The target is an ApaG domain-containing protein from Verrucomicrobiota, and the sequence shown may be just one domain of it.

Target sequence: MASVTGPTPLVLANVQPTGKELPGLRVTVDKVVHHRDVNFPPETPHAFVYFLTISNLSQETVKLLGRKWIIRAPDGTIEIVEGDGIVGETPTLPPGEKFSYNSYHLAGGPLTAEGSFHGTTQSGERIYTRIPVFALTPPSDPS

The binder was a nanobody, numbered here sequentially along its chain rather than by an antibody scheme.

Starting nanobody: EVQLVESGGGLVQAGGSLRLSCVASGITVSKTILAWYRQPPGNERDWVATISADKADYADSVKGRFTVSRDNAKNTLYLQMNSLEPEDTATYYCWDILTDIWGQGTLVTVSS

Predicted starting complex, target first:
Amino acid sequence: MASVTGPTPLVLANVQPTGKELPGLRVTVDKVVHHRDVNFPPETPHAFVYFLTISNLSQETVKLLGRKWIIRAPDGTIEIVEGDGIVGETPTLPPGEKFSYNSYHLAGGPLTAEGSFHGTTQSGERIYTRIPVFALTPPSDPS
Amino acid sequence: EVQLVESGGGLVQAGGSLRLSCVASGITVSKTILAWYRQPPGNERDWVATISADKADYADSVKGRFTVSRDNAKNTLYLQMNSLEPEDTATYYCWDILTDIWGQGTLVTVSS
């Protein structure tokens, strides 16, 4: 999630992905790990570490070029983060290949995350794949 | 076996600069999330900075003066500390969030 740590004031970009959703290009949220006792800034005391895998189960060779994240707070507040690259890379995935990575998000409380990765096929067709919605919440039941 | 070994601490005058190193083994610095913490004498441990493959975050008290970086070829995390103040006096630790392993710490003393 997001290469930028501080919120940039949002200019709401078009939230719709561009290009065609590529069947067989799949995103799995492998796990989310929570840390609190790291003394992060008081306004964002939670760190959520997320692990993702992008699997190319299509017949196309895909070059992944960027991401868009949509992060929602329970009060309906939305943060949109867009950028070039995925953890600073633009991987090329032939059919059957995958790309896994982890990153983190500092948060003030529970959130949900979703979004998309976009890129091109070998023929230059613009494509995207959706990131399934996942929770950024403390794992323990509140006790 | 995961190890993190800090070095580069020492005595420096206020306004000076110092670069700390954290050499990792048993993990790959480009594949994890690493942080710098510091513990001032007689006080609780404070967060300084965190870095992943694609971003870094800083505590407000060090923003603009400290820079965290990595050298993937040397499997090493750095903390460049500029414009040091006496309040920066602390033992500095590196930490790997994924394995929960801490280094032994390196002492930085900033004199006025």

The target site lay on strands carrying H35, V49, F51 and the stretch from Y101 to L106, flanked by loops around F40 and V87. All structures and outcomes here are model predictions, and experiments might show different binding effects. Each design was made from the best one so far, the incumbent, and compared with it. Replacements are always in the binder.

## Design 1: D54W

D54, in CDR2, lay against target V87 and hydrogen-bonded to target S103. With tryptophan there, the design ranked far lower. W54 kept both interactions, so the contacts do not explain the drop, and the starting nanobody remained the incumbent.

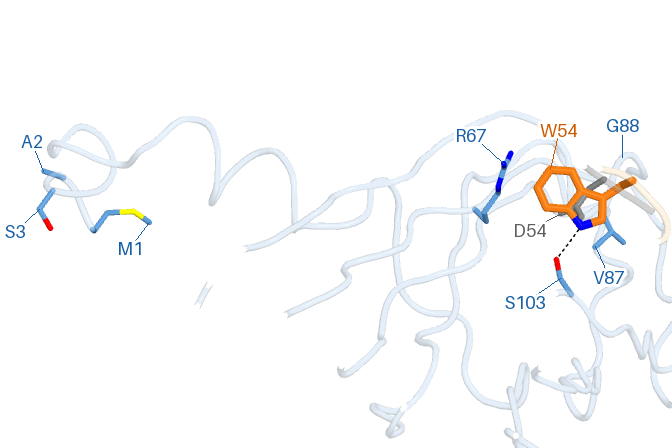
D54W near target R67, V87 and S103, with the old side chain gray, the new one orange and target residues blue. In every panel, a dashed line is a polar contact in that particular model; the text counts only contacts that most of the models share.

## Design 2: I51F, A56H, L98F

In CDR2, I51 and A56 only grazed target Y104, while L98 in CDR3 rested on target F51. The triple replacement underperformed in silico and was dropped. The new CDR2 side chains stayed peripheral, and F98 spread across target V49, F51 and N102. Binder D54 gained contacts, but framework R45 lost its backbone hydrogen bond to target N39. No single replacement could be blamed from this comparison.

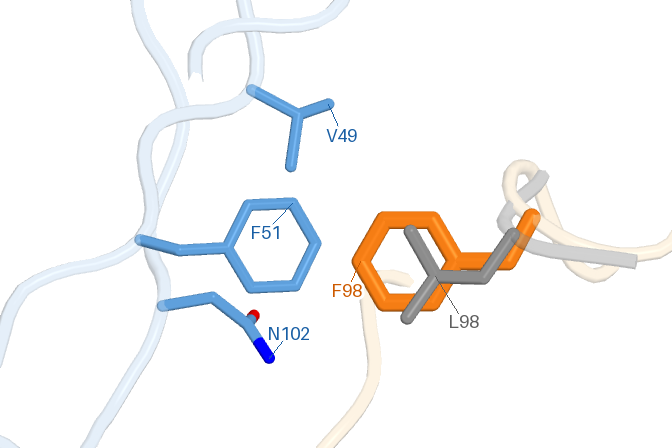
L98F beside target V49, F51 and N102.

## Design 3: D57A

D57, in CDR2, hydrogen-bonded to target Y104 and packed against it and target L106. Alanine was predicted to weaken binding greatly and was rejected. The complex could no longer be placed with confidence. A methyl group cannot form a hydrogen bond, which suggests that the polar side chain had helped anchor the binder.

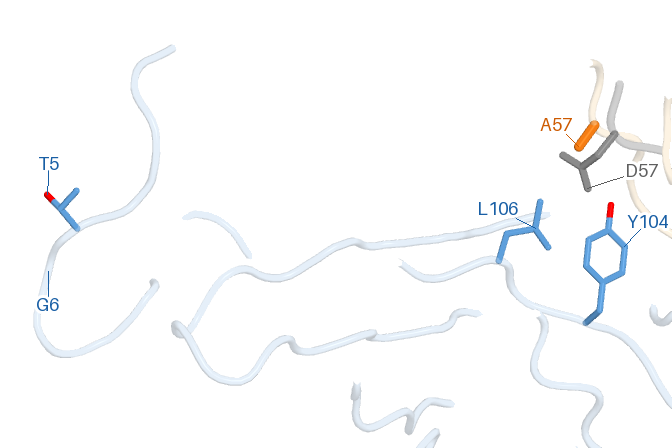
D57A with target Y104 and L106.

## Design 4: T32L, D54Q, I97L

T32 in CDR1 brushed target N102, D54 met target V87 and S103, and I97 in CDR3 sat against target H35 and V49. This combination was far inferior by the score and was discarded. It yielded no reliable binding geometry, so the loss could not be traced to a particular replacement.

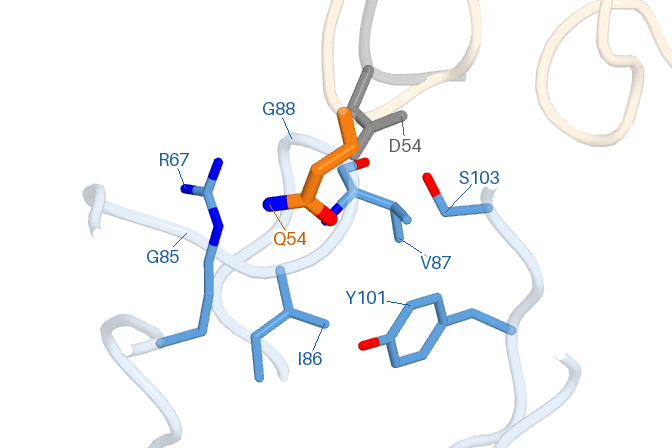
D54Q among target R67, V87, Y101 and S103.

## Design 5: S52V

The small CDR2 residue S52 lay against target Y104. The valine design ranked much lower, leaving the incumbent in place. Its position on the target was uncertain. Valine lacks the hydroxyl and branches right beside the backbone, which may fit poorly against this strand.

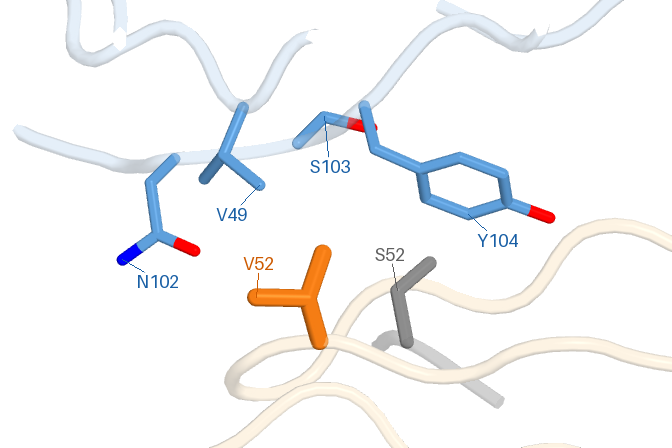
S52V near target N102, S103 and Y104.

## Design 6: L98F

Here the only replacement was at L98, whose partner was target F51. The design was expected to be a weaker binder and was not kept. As in design 2, F98 reached target V49 and N102 as well as F51, so this replacement could account for that earlier loss. Broader contact did not help, perhaps because a rigid ring settles less easily here than leucine.

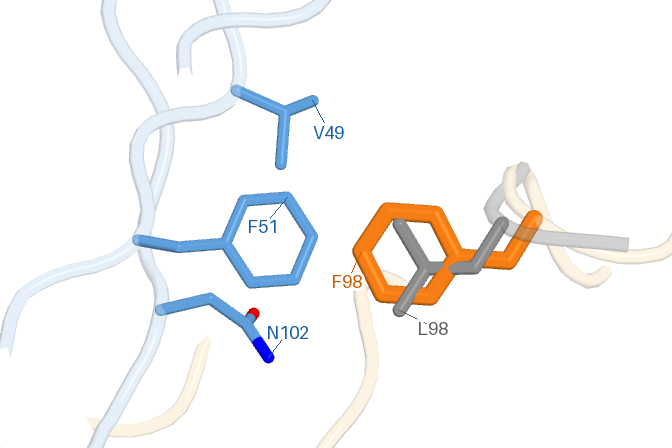
L98F against target V49, F51 and N102.

## Design 7: T50M

T50, at the start of CDR2, touched target Y104. Methionine outperformed it in silico, and this design became the incumbent. M50 kept the Y104 contact, added a backbone hydrogen bond with that residue and reached target F40. A long, flexible, nonpolar side chain suits aromatic neighbors, and it probably filled space that threonine had left open.

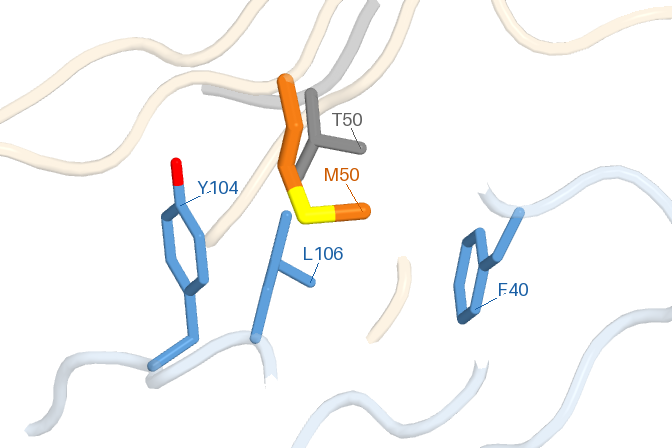
T50M with target F40, Y104 and L106.

## Design 8: S52R

In the new incumbent, S52 hydrogen-bonded to target S103 and lay against Y104. Arginine was predicted to strengthen binding and was carried forward alongside M50. R52 stretched over target V87, S103 and Y104 and hydrogen-bonded to N102, including its backbone. Binder D54 gave up its contacts with target V87 and S103, so the arginine appeared to take over that patch. Either its long stem or its polar tip could have supplied the gain.

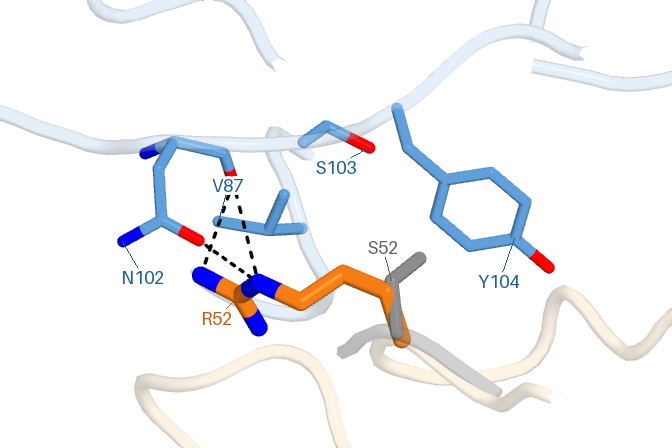
S52R among target V87, N102, S103 and Y104.

## Design 9: I97A

By now I97 packed against target H35. Shortening it to alanine gave a design that ranked lower and was set aside. A97 made no persistent contact with the target, so in this setting the replacement seems to have removed packing without compensation.

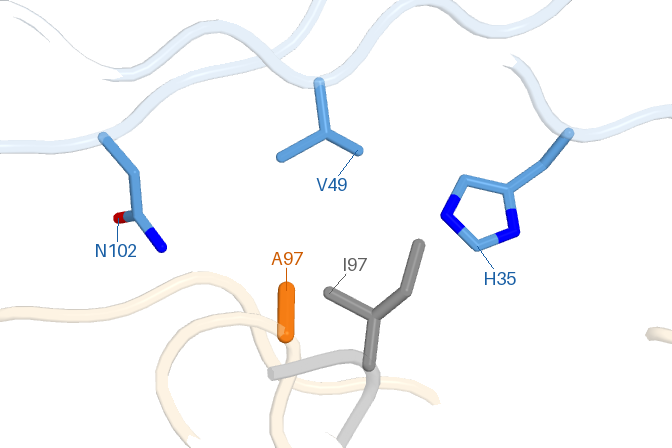
I97A near target H35, V49 and N102.

## Design 10: I33T

I33, in CDR1, nestled against target V49, S103 and Y104. The threonine design was expected to be a much weaker binder and was rejected. T33 kept Y104 and made backbone and side-chain hydrogen bonds to target N102, but lost V49 and S103. Binder K31 and R52 each lost a hydrogen bond to N102, and a new salt bridge from binder D54 to target R67 did not compensate. A hydroxyl probably suits this largely nonpolar spot poorly.

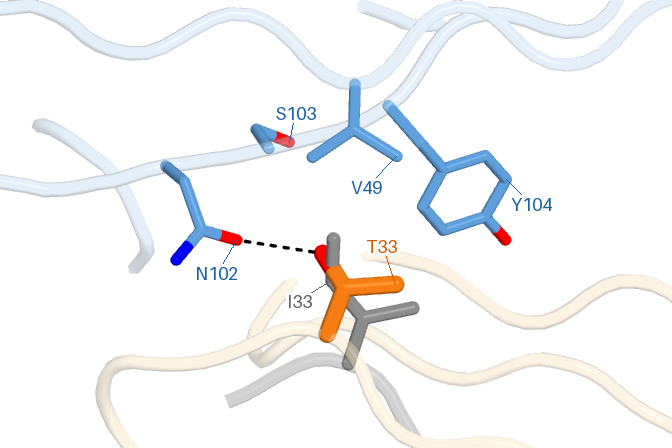
I33T with target V49, N102, S103 and Y104.

## Design 11: I33M

The same isoleucine, seated on target V49, S103 and Y104, was replaced with methionine. The result underperformed badly in silico, and the incumbent stood. M33 retained V49 and Y104 but left S103, despite some gains elsewhere in the interface. Nonpolar character alone was apparently insufficient, and a compact, branched shape may also matter.

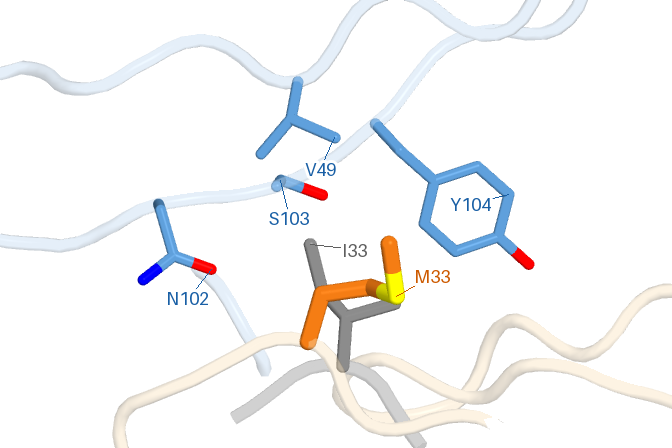
I33M beside target V49, S103 and Y104.

## Design 12: R52V

R52 covered target V87, S103 and Y104 and hydrogen-bonded to N102. Valine was far inferior by the score and was not adopted. V52 touched only S103 and Y104, and binder K31 lost its backbone hydrogen bond to target N102. Together with design 5, this suggested that a short, branched side chain fits poorly here and cannot reach V87.

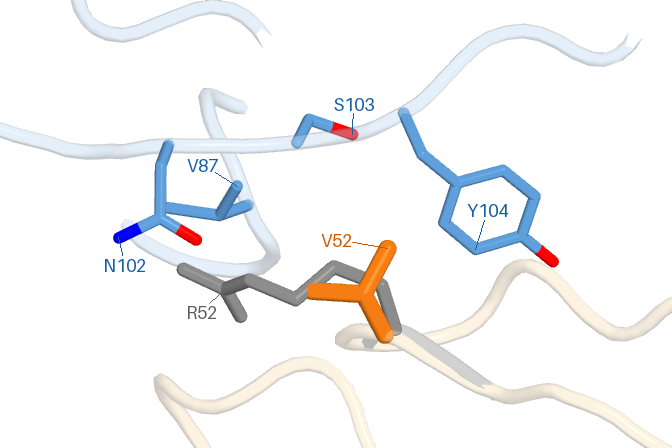
R52V with target V87, N102, S103 and Y104.

## Design 13: I51W, R52M, K55V

These replacements all fell in CDR2, where I51 skimmed target Y104, R52 spanned target V87 and N102 to Y104, and K55 leaned on Y104. The set was predicted to weaken binding sharply and was discarded. No trustworthy arrangement of the complex emerged, leaving the individual effects unresolved.

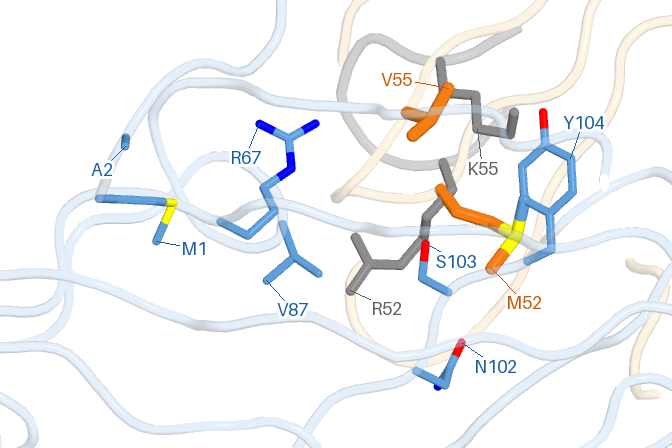
R52M and K55V near target V87, N102, S103 and Y104.

## Design 14: R52M

This time R52, with its packing on target V87, S103 and Y104 and its hydrogen bonds to N102, was replaced alone. The design ranked about level with the incumbent, which kept its arginine. M52 preserved the packing without the hydrogen bonds, implying that reach mattered more than charge. The collapse of design 13 therefore probably involved I51W, K55V or their interplay with M52.

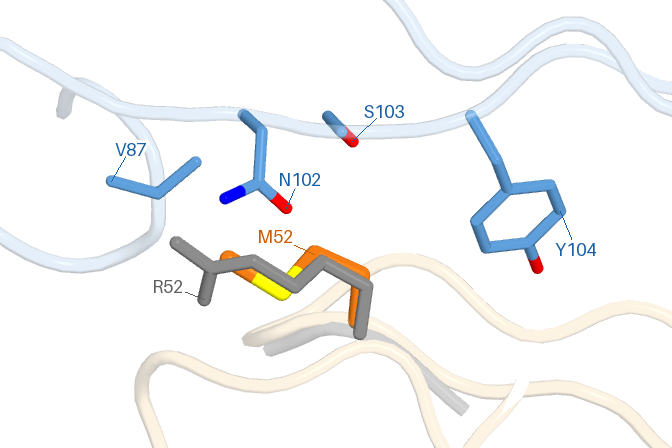
R52M across target V87, N102, S103 and Y104.

## Design 15: D57Y

D57 still hydrogen-bonded to target Y104 and touched both Y104 and L106. With tyrosine, the design ranked far lower and was dropped. As with alanine, no dependable pose was found. Tyrosine can form hydrogen bonds, but its ring is probably too large to put the hydroxyl where it is needed.

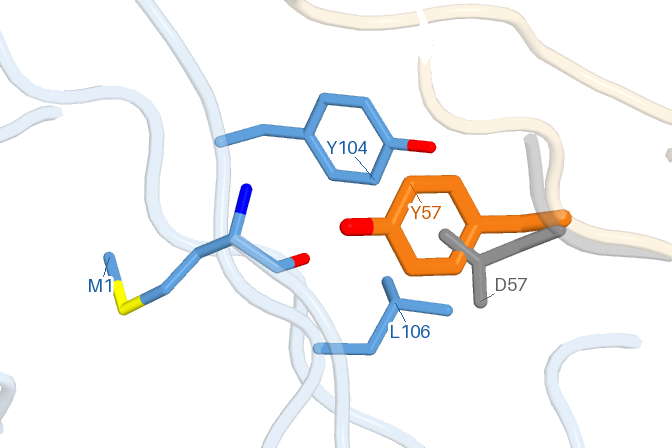
D57Y near target Y104 and L106, with the variant laid onto the incumbent's pose.

## Design 16: R52S, K55S, D57S

R52, K55 and D57 all touched target Y104, with R52 extending to target V87 and D57 to target L106. The design with serine at all three was inferior by the score and was not retained. Every serine still met Y104, and S57 hydrogen-bonded to it, but their reach no longer included V87 or L106. Binder D54 resumed its contacts with target V87 and S103. Reversing the gain of design 8 may explain the loss, while the surviving pose hints that a small polar residue can serve at 57.

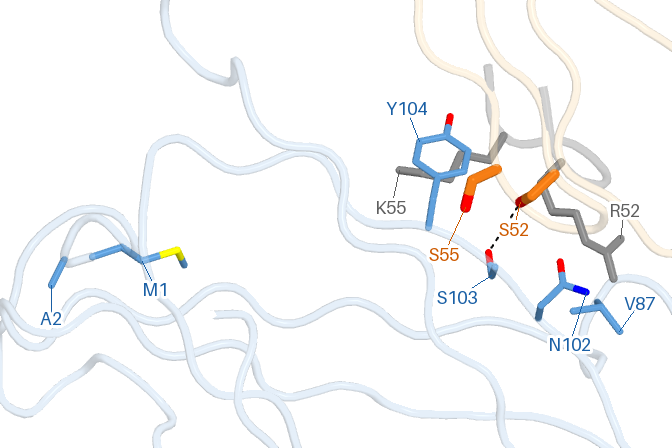
R52S and K55S beside target V87, S103 and Y104.

## Design 17: S30D, I33V, I97A

S30, in CDR1, had no lasting target contact, I33 sat on target V49, S103 and Y104, and I97 touched target H35. The combination outperformed the incumbent in silico and replaced it.

V33 packed along target N102, S103 and Y104 and made a backbone hydrogen bond to N102, while A97 now touched target V49. D30 only grazed target E89, but its neighbor K31 settled against that residue. Binder T32 gained a hydrogen bond to target N102 as K31 and R52 each lost one. The smaller side chains may have let CDR1 and CDR3 reseat together, which would explain why A97 was tolerated here but not in design 9. None of the three can be credited individually.

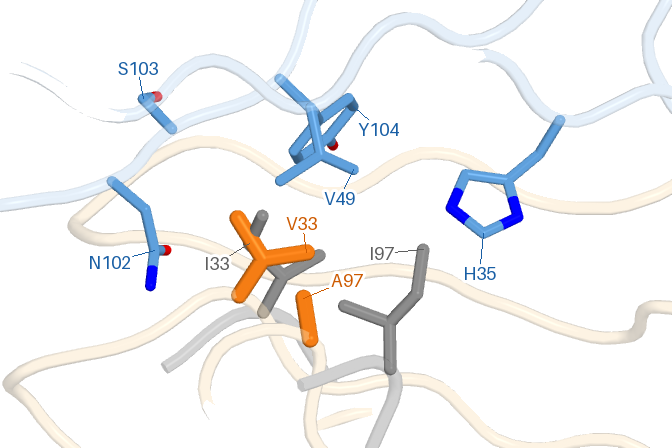
I33V and I97A with target H35, V49, N102, S103 and Y104.

## The overall result

Design 17 was the best overall, carrying S30D, I33V, T50M, S52R and I97A. It ranked far higher than the starting nanobody, and its interface was predicted with confidence.

Final nanobody: EVQLVESGGGLVQAGGSLRLSCVASGITVDKTVLAWYRQPPGNERDWVAMIRADKADYADSVKGRFTVSRDNAKNTLYLQMNSLEPEDTATYYCWDALTDIWGQGTLVTVSS

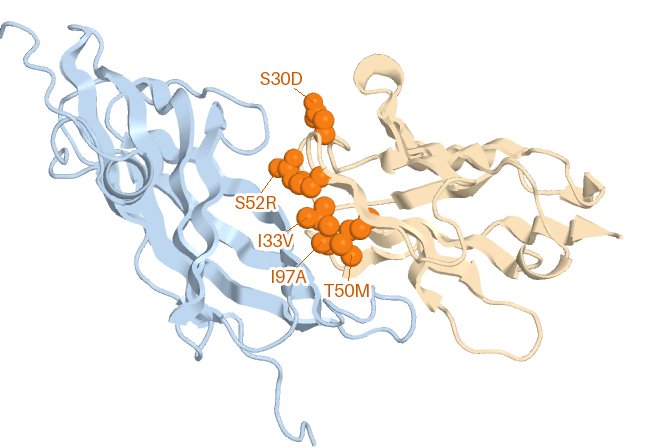
The final complex, with the target pale blue, the binder pale orange and side chains that differ from the start as orange spheres.

## What this target wants

The predictions favor a binder built around target Y104 and its strand. In the final model, binder V33, M50, R52, K55 and D57 all gathered on that tyrosine. Position 50 did better with methionine than threonine. Position 52 favored a long side chain reaching target V87, either arginine or methionine. Position 57 appeared to need a compact hydrogen-bonding group, with aspartate the best supported. Position 33 favored a branched, nonpolar residue: isoleucine, or valine alongside D30 and A97.

Around this core, binder W47 covered the target loop from D37 to P41, and K31 formed a salt bridge with target E89, though neither position was varied. Binder W95, A97 and L98 met target H35, V49 and F51, respectively.

The predictions disfavor valine at 52, threonine or methionine at 33, alanine or tyrosine at 57, tryptophan at 54, phenylalanine at 98, and alanine at 97 on its own. Throughout, a fitting shape appeared to matter more than simply adding bulk or hydrogen bonds.